What a nanobody needs to hold a sigma factor's region 4

The target is the region 4 type 2 domain of an RNA polymerase sigma factor 70 protein from Mycobacterium. Sigma factors guide RNA polymerase to the promoters where transcription starts.

Target sequence: MKAQGIEALGALFDRAAVSEALDRLEQSHREVFVRAYCLRWTTRRIAADLNITEPVVKCRLHHALHALRRDLDYLLPHRR

The binder is a nanobody, a single antibody domain that meets its target mainly through three loops, CDR1, CDR2 and CDR3.

Starting nanobody: EVQLVESGGGLVQPGGSLRLSCAASGRIFSIVVSGWFRQAPGKGRELVASINKSGSQTYYPDSVEGRFTISRDNAKRMVYLQMNSLRAEDTAVYYCAALVRISPTRSRLYWGQGTQVTVSS

Both chains are numbered sequentially. The site on the target is mostly helical, with a loop at Phe13 and Asp14 and another at Arg40 and Trp41. Greasy residues such as Leu22, Val34 and Leu39 lie among acids (Asp23, Glu31, Asp49) and bases (Arg30, Arg35, Arg45). So a binder meets oil, plus and minus charge within a small area.

Structures and outcomes alike are computed, not measured: each verdict on binding comes from how a structure prediction model rates that variant's interface. Whether any of these nanobodies really binds is unknown. Each variant is compared with the baseline, the best design so far.

1. Position 107 of the binder lies in CDR3, where Ser107 faces the target's Arg30 and Glu31. What happens with threonine in place of Ser107? Predicted binding is stronger, and this variant becomes the baseline. Serine hydrogen-bonds to Glu31, and its backbone bonds to Arg30. Threonine keeps both and adds hydrogen bonds and packing at the target's Gln27. The likely reason is that threonine keeps serine's hydroxyl and brings an extra methyl group. Elsewhere, the binder's Arg101 loses its salt bridge with Glu31, so the gain has a cost.

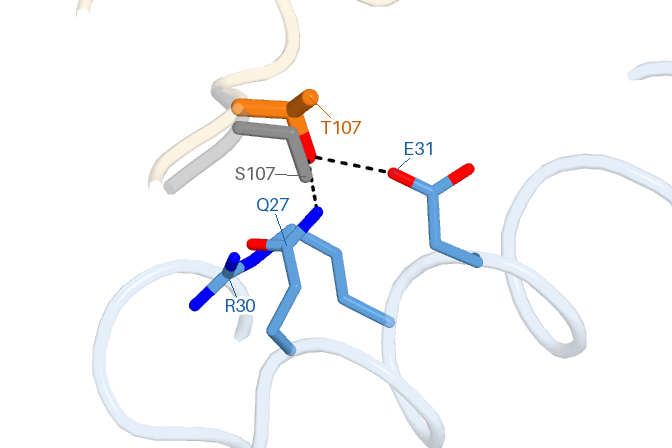
Threonine (orange) in place of Ser107 (gray), beside the target's Gln27, Arg30 and Glu31 (blue). These views use one predicted model apiece and draw its polar contacts as dashes; only those that persist from model to model count as bonds in the text.

2. If a hydroxyl works here, what about an acid, glutamate in place of Thr107? This substitution is predicted to weaken binding greatly, and the baseline stays. Thr107 bonds to the target's Gln27, Arg30 and Glu31; with glutamate, the model no longer places the binder with confidence. Perhaps a longer, negatively charged side chain is unwelcome so near Glu31.

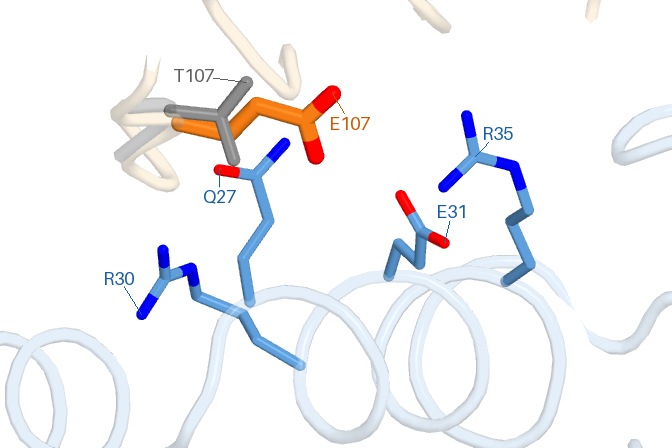
Glutamate in place of Thr107, with the target's Gln27, Arg30, Glu31 and Arg35.

3. Now move to CDR2, and change two neighbors at once: asparagine in place of Ser50 and proline in place of Ile51. Does the loop accept them? Computed binding goes down sharply, so neither is carried forward. In the baseline, Ser50 hydrogen-bonds to Trp41 and to the backbone of Leu39 on the target, while Ile51 only grazes Trp41. The variant has no trustworthy pose. Proline may stiffen the loop, but the pair cannot be separated.

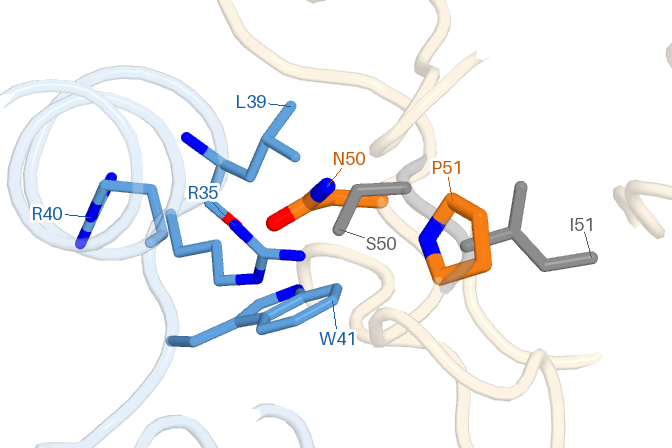
Asparagine for Ser50 and proline for Ile51, laid onto the baseline's pose near the target's Arg35, Leu39, Arg40 and Trp41.

4. The target offers a tryptophan here, so might the binder answer with one? Take tryptophan in place of Ser50, together with glutamine in place of Thr58, also in CDR2. Predicted binding is far weaker, and the baseline is unchanged. Ser50 fits against Leu39 and Trp41, and Thr58 bonds through its backbone to the target's Arg45; neither contact can be read reliably in the variant. Tryptophan's bulk is a plausible culprit, though glutamine may share the blame.

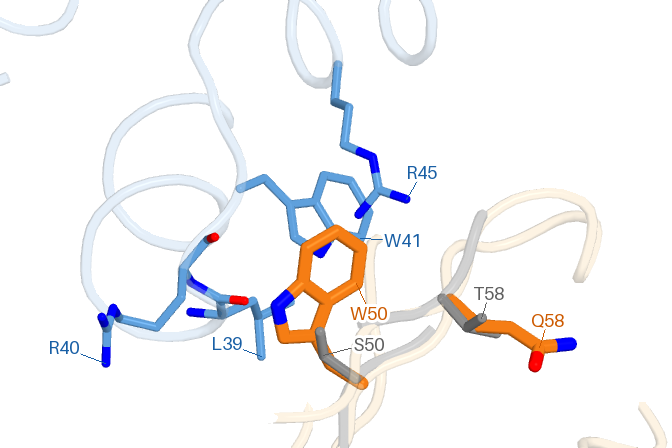
Tryptophan for Ser50 and glutamine for Thr58, laid onto the baseline's pose near the target's Leu39, Arg40, Trp41 and Arg45.

5. Suppose the same tryptophan replaces Ser50, but the partner is phenylalanine in place of Thr107. Is that a better pairing? The model expects much weaker binding, and both substitutions are dropped. Two small hydroxyl side chains, each hydrogen-bonded to the target, give way to large aromatic rings, and confidence in the pose disappears. Lost polarity and added size may both matter, but this pair doesn't say which residue does the harm.

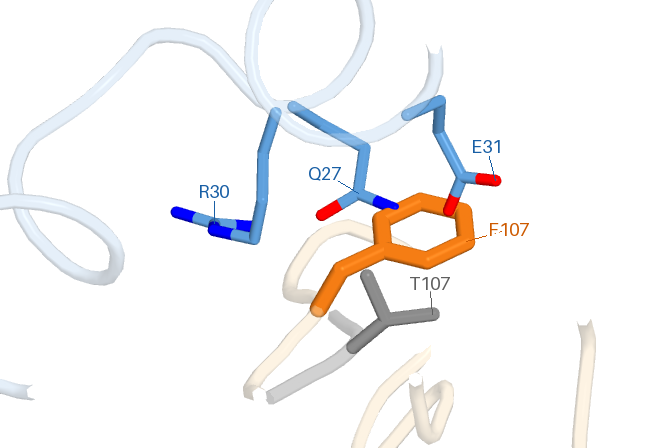
Phenylalanine in place of Thr107, laid onto the baseline's pose by the target's Gln27, Arg30 and Glu31.

6. Can another small polar group do threonine's job? Try asparagine in place of Thr107, alone. It is predicted to weaken binding by a wide margin, and threonine stays. Asparagine can hydrogen-bond too, yet the model finds no dependable placement against Gln27, Arg30 and Glu31. Polarity alone, it seems, is not enough; the contacts don't show what asparagine lacks.

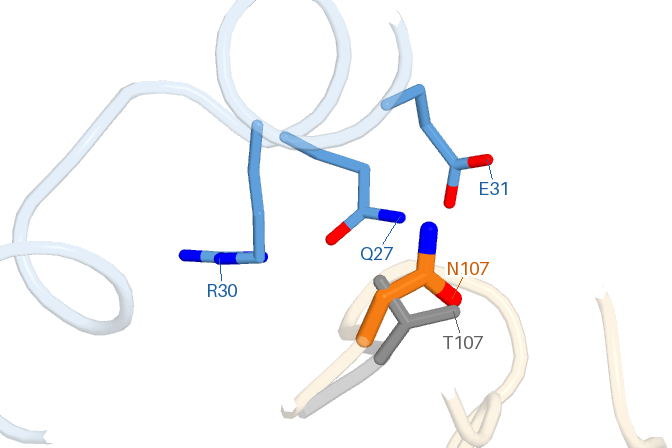
Asparagine in place of Thr107, laid onto the baseline's pose by the target's Gln27, Arg30 and Glu31.

7. What of histidine in place of Thr107, a polar ring facing the target's Glu31? Computed binding drops a long way, and the baseline holds. Threonine's bonds to Gln27 and Glu31 have no reliable counterpart in this variant. Histidine is considerably larger than threonine, which may be the trouble.

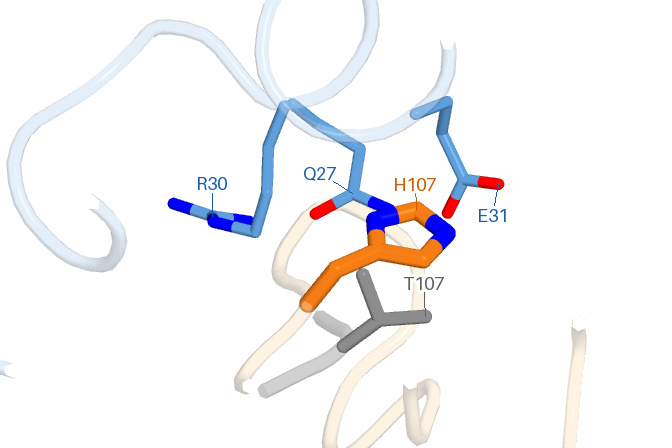
Histidine in place of Thr107, laid onto the baseline's pose by the target's Gln27, Arg30 and Glu31.

8. Here is a cleaner test: isoleucine in place of Thr107, branched like threonine but without a hydroxyl. Does the branch suffice? No: predicted binding is much weaker, and the substitution is not kept. Isoleucine's side chain cannot make the hydrogen bonds that threonine offers Gln27 and Glu31, and the pose is no longer confident. This suggests that the hydroxyl matters, not just the branched shape.

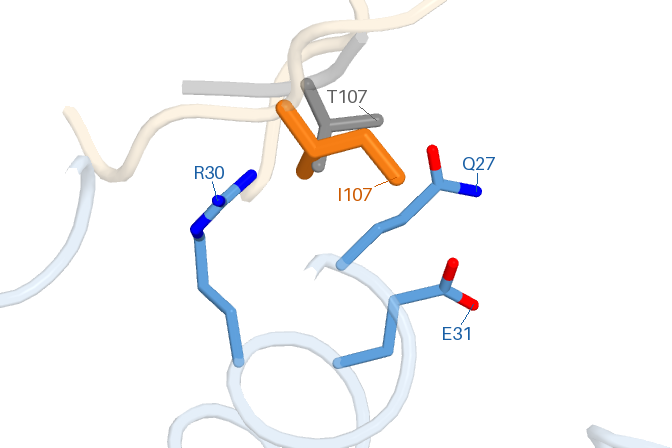
Isoleucine in place of Thr107, with the target's Gln27, Arg30 and Glu31.

9. Stay in CDR3 and trim a greasy residue: valine in place of Leu99. How much does one carbon count? A great deal, by this prediction: binding is computed to be far weaker, and Leu99 remains. Leucine rests against the target's Arg30, Glu31 and Val34. Valine is just as nonpolar but shorter, so it may fill that space less well; the variant has no firm pose to confirm it.

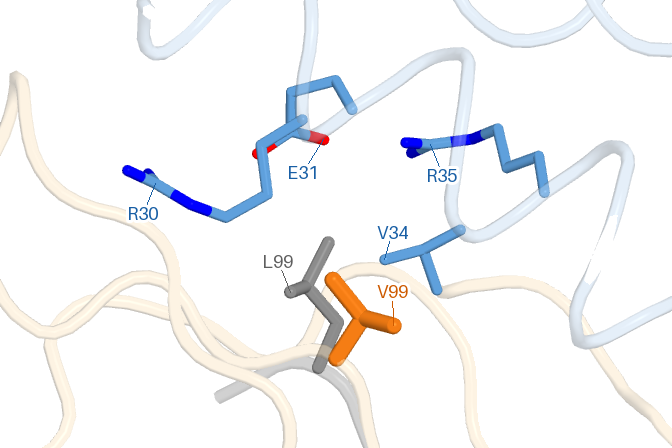
Valine in place of Leu99, laid onto the baseline's pose near the target's Arg30, Glu31, Val34 and Arg35.

10. Next, swap a charge in and another out: lysine in place of Thr58 in CDR2, and phenylalanine in place of Arg101 in CDR3. Where does that leave the interface? Binding is predicted to be much weaker, and the baseline stands. Thr58 has its backbone bond to the target's Arg45, while Arg101 sits only loosely near Gln27 and Glu31. Lysine brings positive charge toward Arg45, and phenylalanine removes it from beside Glu31; either could hurt, and the variant can't tell them apart.

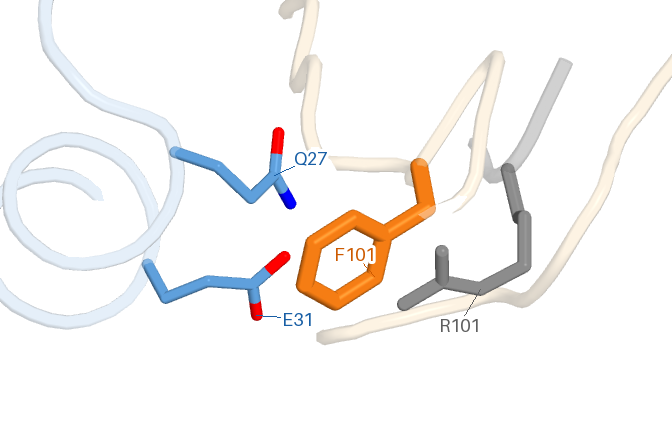
Phenylalanine in place of Arg101, laid onto the baseline's pose near the target's Gln27 and Glu31.

11. Does one extra carbon matter at the edge? Consider isoleucine in place of Val32 in CDR1. The model predicts a large loss of binding, and valine is retained. Val32 only skims the target's Glu31 and Arg35, and its replacement is also nonpolar. With so little contact to lose, the interface doesn't explain the size of the drop.

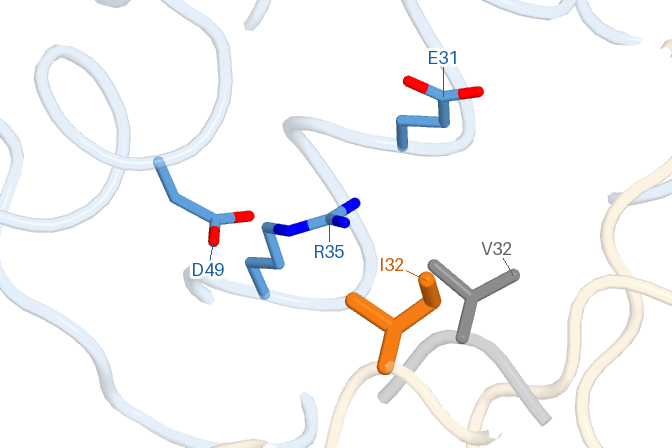
Isoleucine in place of Val32, with the target's Glu31, Arg35 and Asp49.

12. Return to CDR2, where Gln57 hydrogen-bonds to the target's Arg45. What do arginine in place of Gln57 and isoleucine in place of Thr58 do together? Computed binding falls heavily, and neither is adopted. Arginine puts one positive charge near another, a likely source of repulsion. Still, Thr58 changes as well, so the fault isn't assigned.

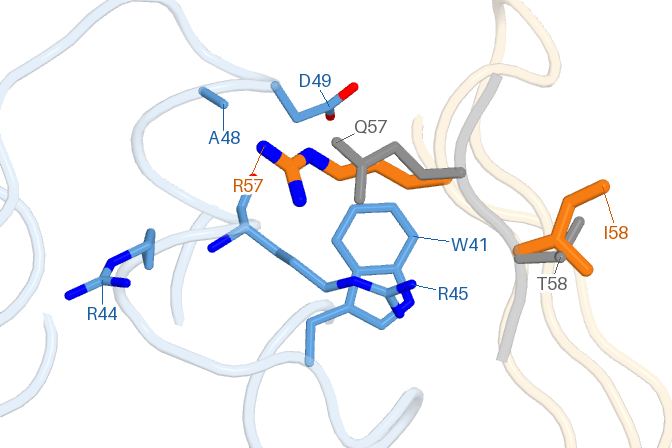
Arginine for Gln57 and isoleucine for Thr58, laid onto the baseline's pose near the target's Trp41, Arg44, Arg45, Ala48 and Asp49.

13. And if Gln57 becomes greasy instead, with isoleucine in place of Gln57 and nothing else changed? Predicted binding is stronger, and this variant is the new baseline. The hydrogen bond to Arg45 is gone, but isoleucine lies against the target's Trp41, Arg45 and Asp49, and the binder's Asn52 also gains contact with Asp49. Broader nonpolar contact, notably with Trp41, may outweigh the lost bond.

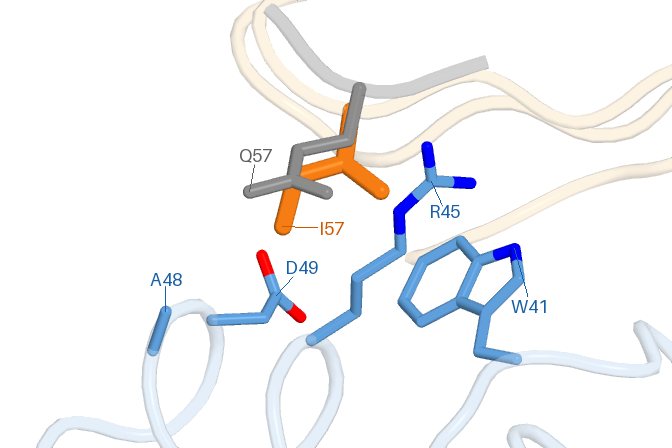
Isoleucine in place of Gln57, with the target's Trp41, Arg45, Ala48 and Asp49.

14. What if the center of the site receives longer polar side chains: arginine in place of Gly35 in CDR1, and glutamine in place of Ile51 in CDR2? Binding is predicted to be far weaker, so both are discarded. Gly35 is only just within reach of the target's Leu39, and Ile51 of Trp41. Arginine is a large, charged replacement for the smallest residue, which may crowd the site, but the two changes come as a pair.

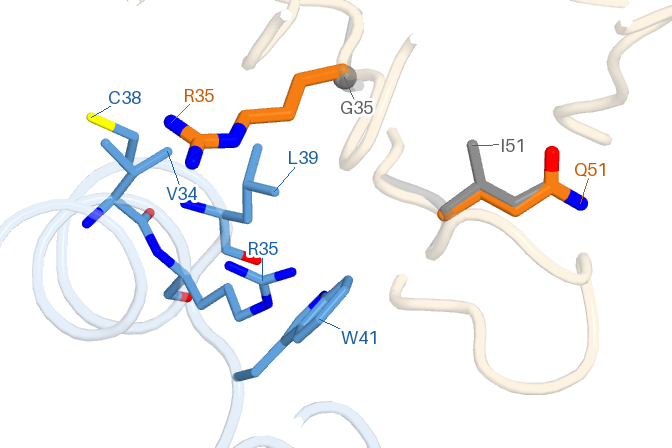
Arginine for Gly35 and glutamine for Ile51, laid onto the baseline's pose near the target's Val34, Arg35, Cys38, Leu39 and Trp41.

15. Thr58 has so far changed only in company. What does alanine in place of Thr58 do by itself? It is predicted to weaken binding severely, and threonine stays. Its one clear contact is a backbone hydrogen bond to the target's Arg45, which alanine could in principle also make. The contacts therefore leave this result unexplained.

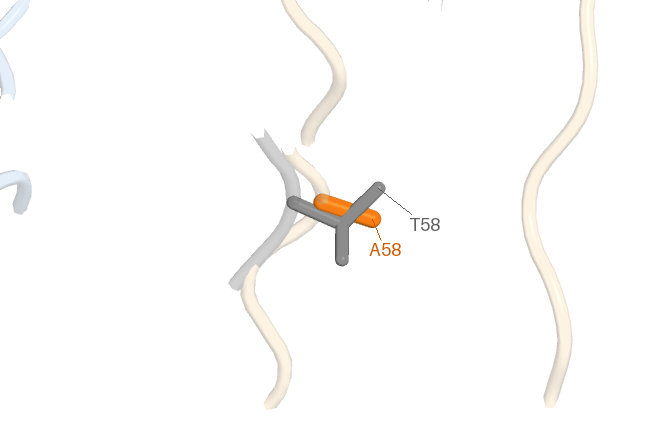
Alanine in place of Thr58, laid onto the baseline's pose, with no target residue close enough to be drawn.

16. Can a greasy residue simply change shape? Put isoleucine in place of Leu109 in CDR3. Computed binding is much lower, and leucine is kept. Oddly, isoleucine touches more at its own position, reaching the target's Phe13 and Val34 as well as Leu22. Elsewhere, the binder's Phe37 loses Cys38, and Leu99 loses Arg30 and Val34. Those losses may outweigh the local gain.

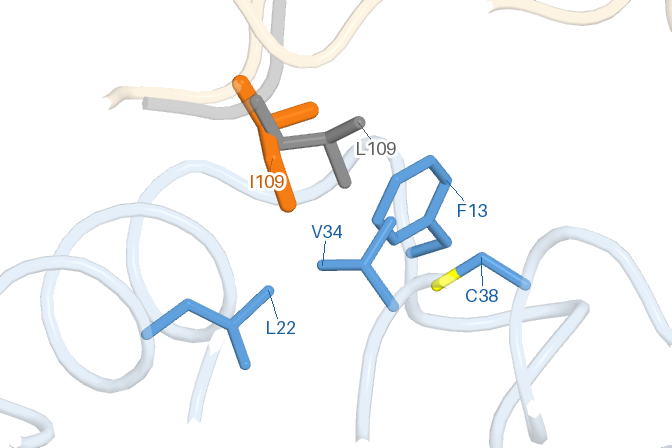
Isoleucine in place of Leu109, with the target's Phe13, Leu22, Val34 and Cys38.

17. Ser50, too, has yet to be tested alone. Does methionine in place of Ser50, flexible and greasy, suit Leu39 and Trp41? Predicted binding is far weaker, and serine remains. Methionine cannot replace the serine side chain's hydrogen bonds to Trp41 and the Leu39 backbone, and it is bulkier. Either could explain why the pose is lost.

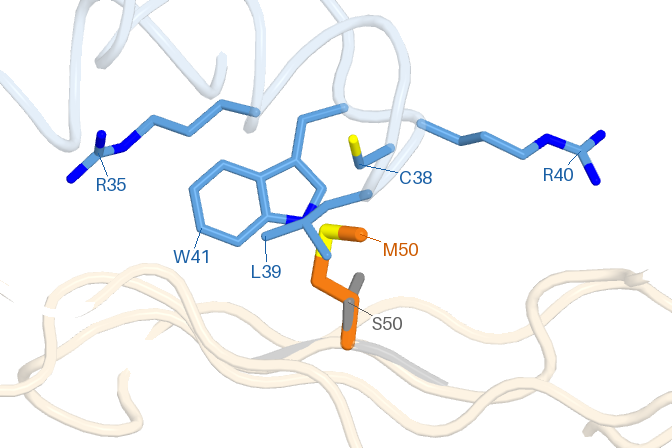
Methionine in place of Ser50, laid onto the baseline's pose near the target's Arg35, Cys38, Leu39, Arg40 and Trp41.

18. Now shrink two CDR1 residues together: serine in place of Val32 and alanine in place of Val33. Is less more? Binding is predicted to be stronger, and the pair enters the baseline. Ala33 keeps contact with the target's Trp41 but gives up Leu39, and Ser32 stays at the margin. Meanwhile the binder's Arg101 regains its salt bridge with Glu31, and Thr107 gains contact there, though Leu99 loses Arg30 and Leu109 loses Leu22. The smaller side chains may let the loops settle differently; which one helps is unknown.

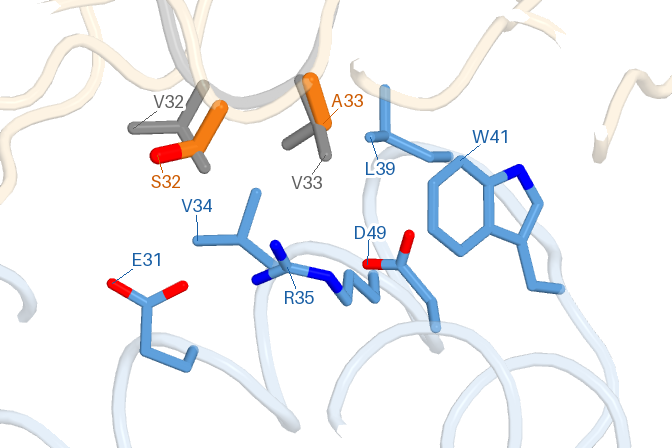
Serine for Val32 and alanine for Val33, with the target's Glu31, Val34, Arg35, Leu39, Trp41 and Asp49.

19. What does asparagine in place of Ser34, next door in CDR1, change? Very little: computed binding stays about level, and the baseline is kept. Both side chains reach only the fringe of the target's Leu39. Thr107 loses its packing against Glu31, while the binder's Arg106 is no longer crowded by the like charge of Arg30, so a small loss and a small relief may roughly cancel.

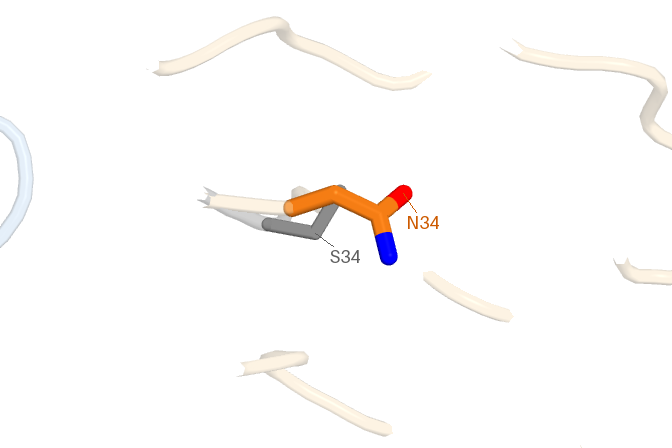
Asparagine in place of Ser34, with no target residue close enough to be drawn.

The best design overall therefore carries Ser32, Ala33, Ile57 and Thr107, and its predicted binding is far stronger than the starting nanobody's.

Final nanobody: EVQLVESGGGLVQPGGSLRLSCAASGRIFSISASGWFRQAPGKGRELVASINKSGSITYYPDSVEGRFTISRDNAKRMVYLQMNSLRAEDTAVYYCAALVRISPTRTRLYWGQGTQVTVSS

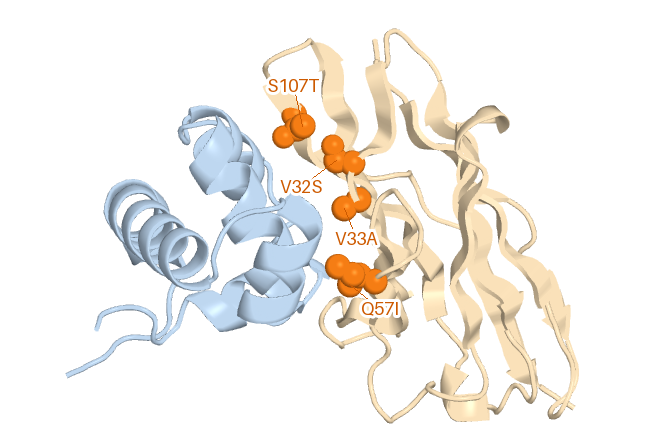
The whole final complex, target pale blue and binder pale orange, with the changed side chains as orange spheres.

What, then, does this target want from a binder? Beside its Gln27, Arg30 and Glu31, the predictions favor threonine at position 107: serine is weaker, and glutamate, asparagine, histidine and isoleucine each fail alone. At position 50, against Leu39 and Trp41, they favor a small hydroxyl side chain; methionine fails alone, and asparagine and tryptophan fail in company. At position 57 they favor isoleucine over glutamine, while arginine, tested only in a pair, looks risky beside the target's Arg45.

Leucine is favored at positions 99 and 109, where even close nonpolar relatives lose heavily. Thr58 is best left alone, though the reason is unclear. In CDR1, small residues at 32 and 33 are favored as a pair, and position 34 seems tolerant of asparagine.

The target's acids call for positive partners: in the final model, the binder's Arg45 pairs with Asp14, Arg106 and Arg108 with Asp23, and Arg101 with Glu31. The binder's Trp111 covers Phe13. None of these was tested alone, so their value is inferred from the contacts. What the predictions advise against is bulk at position 50, losing the hydroxyl at 107, and, less certainly, added positive charge near the target's Arg45.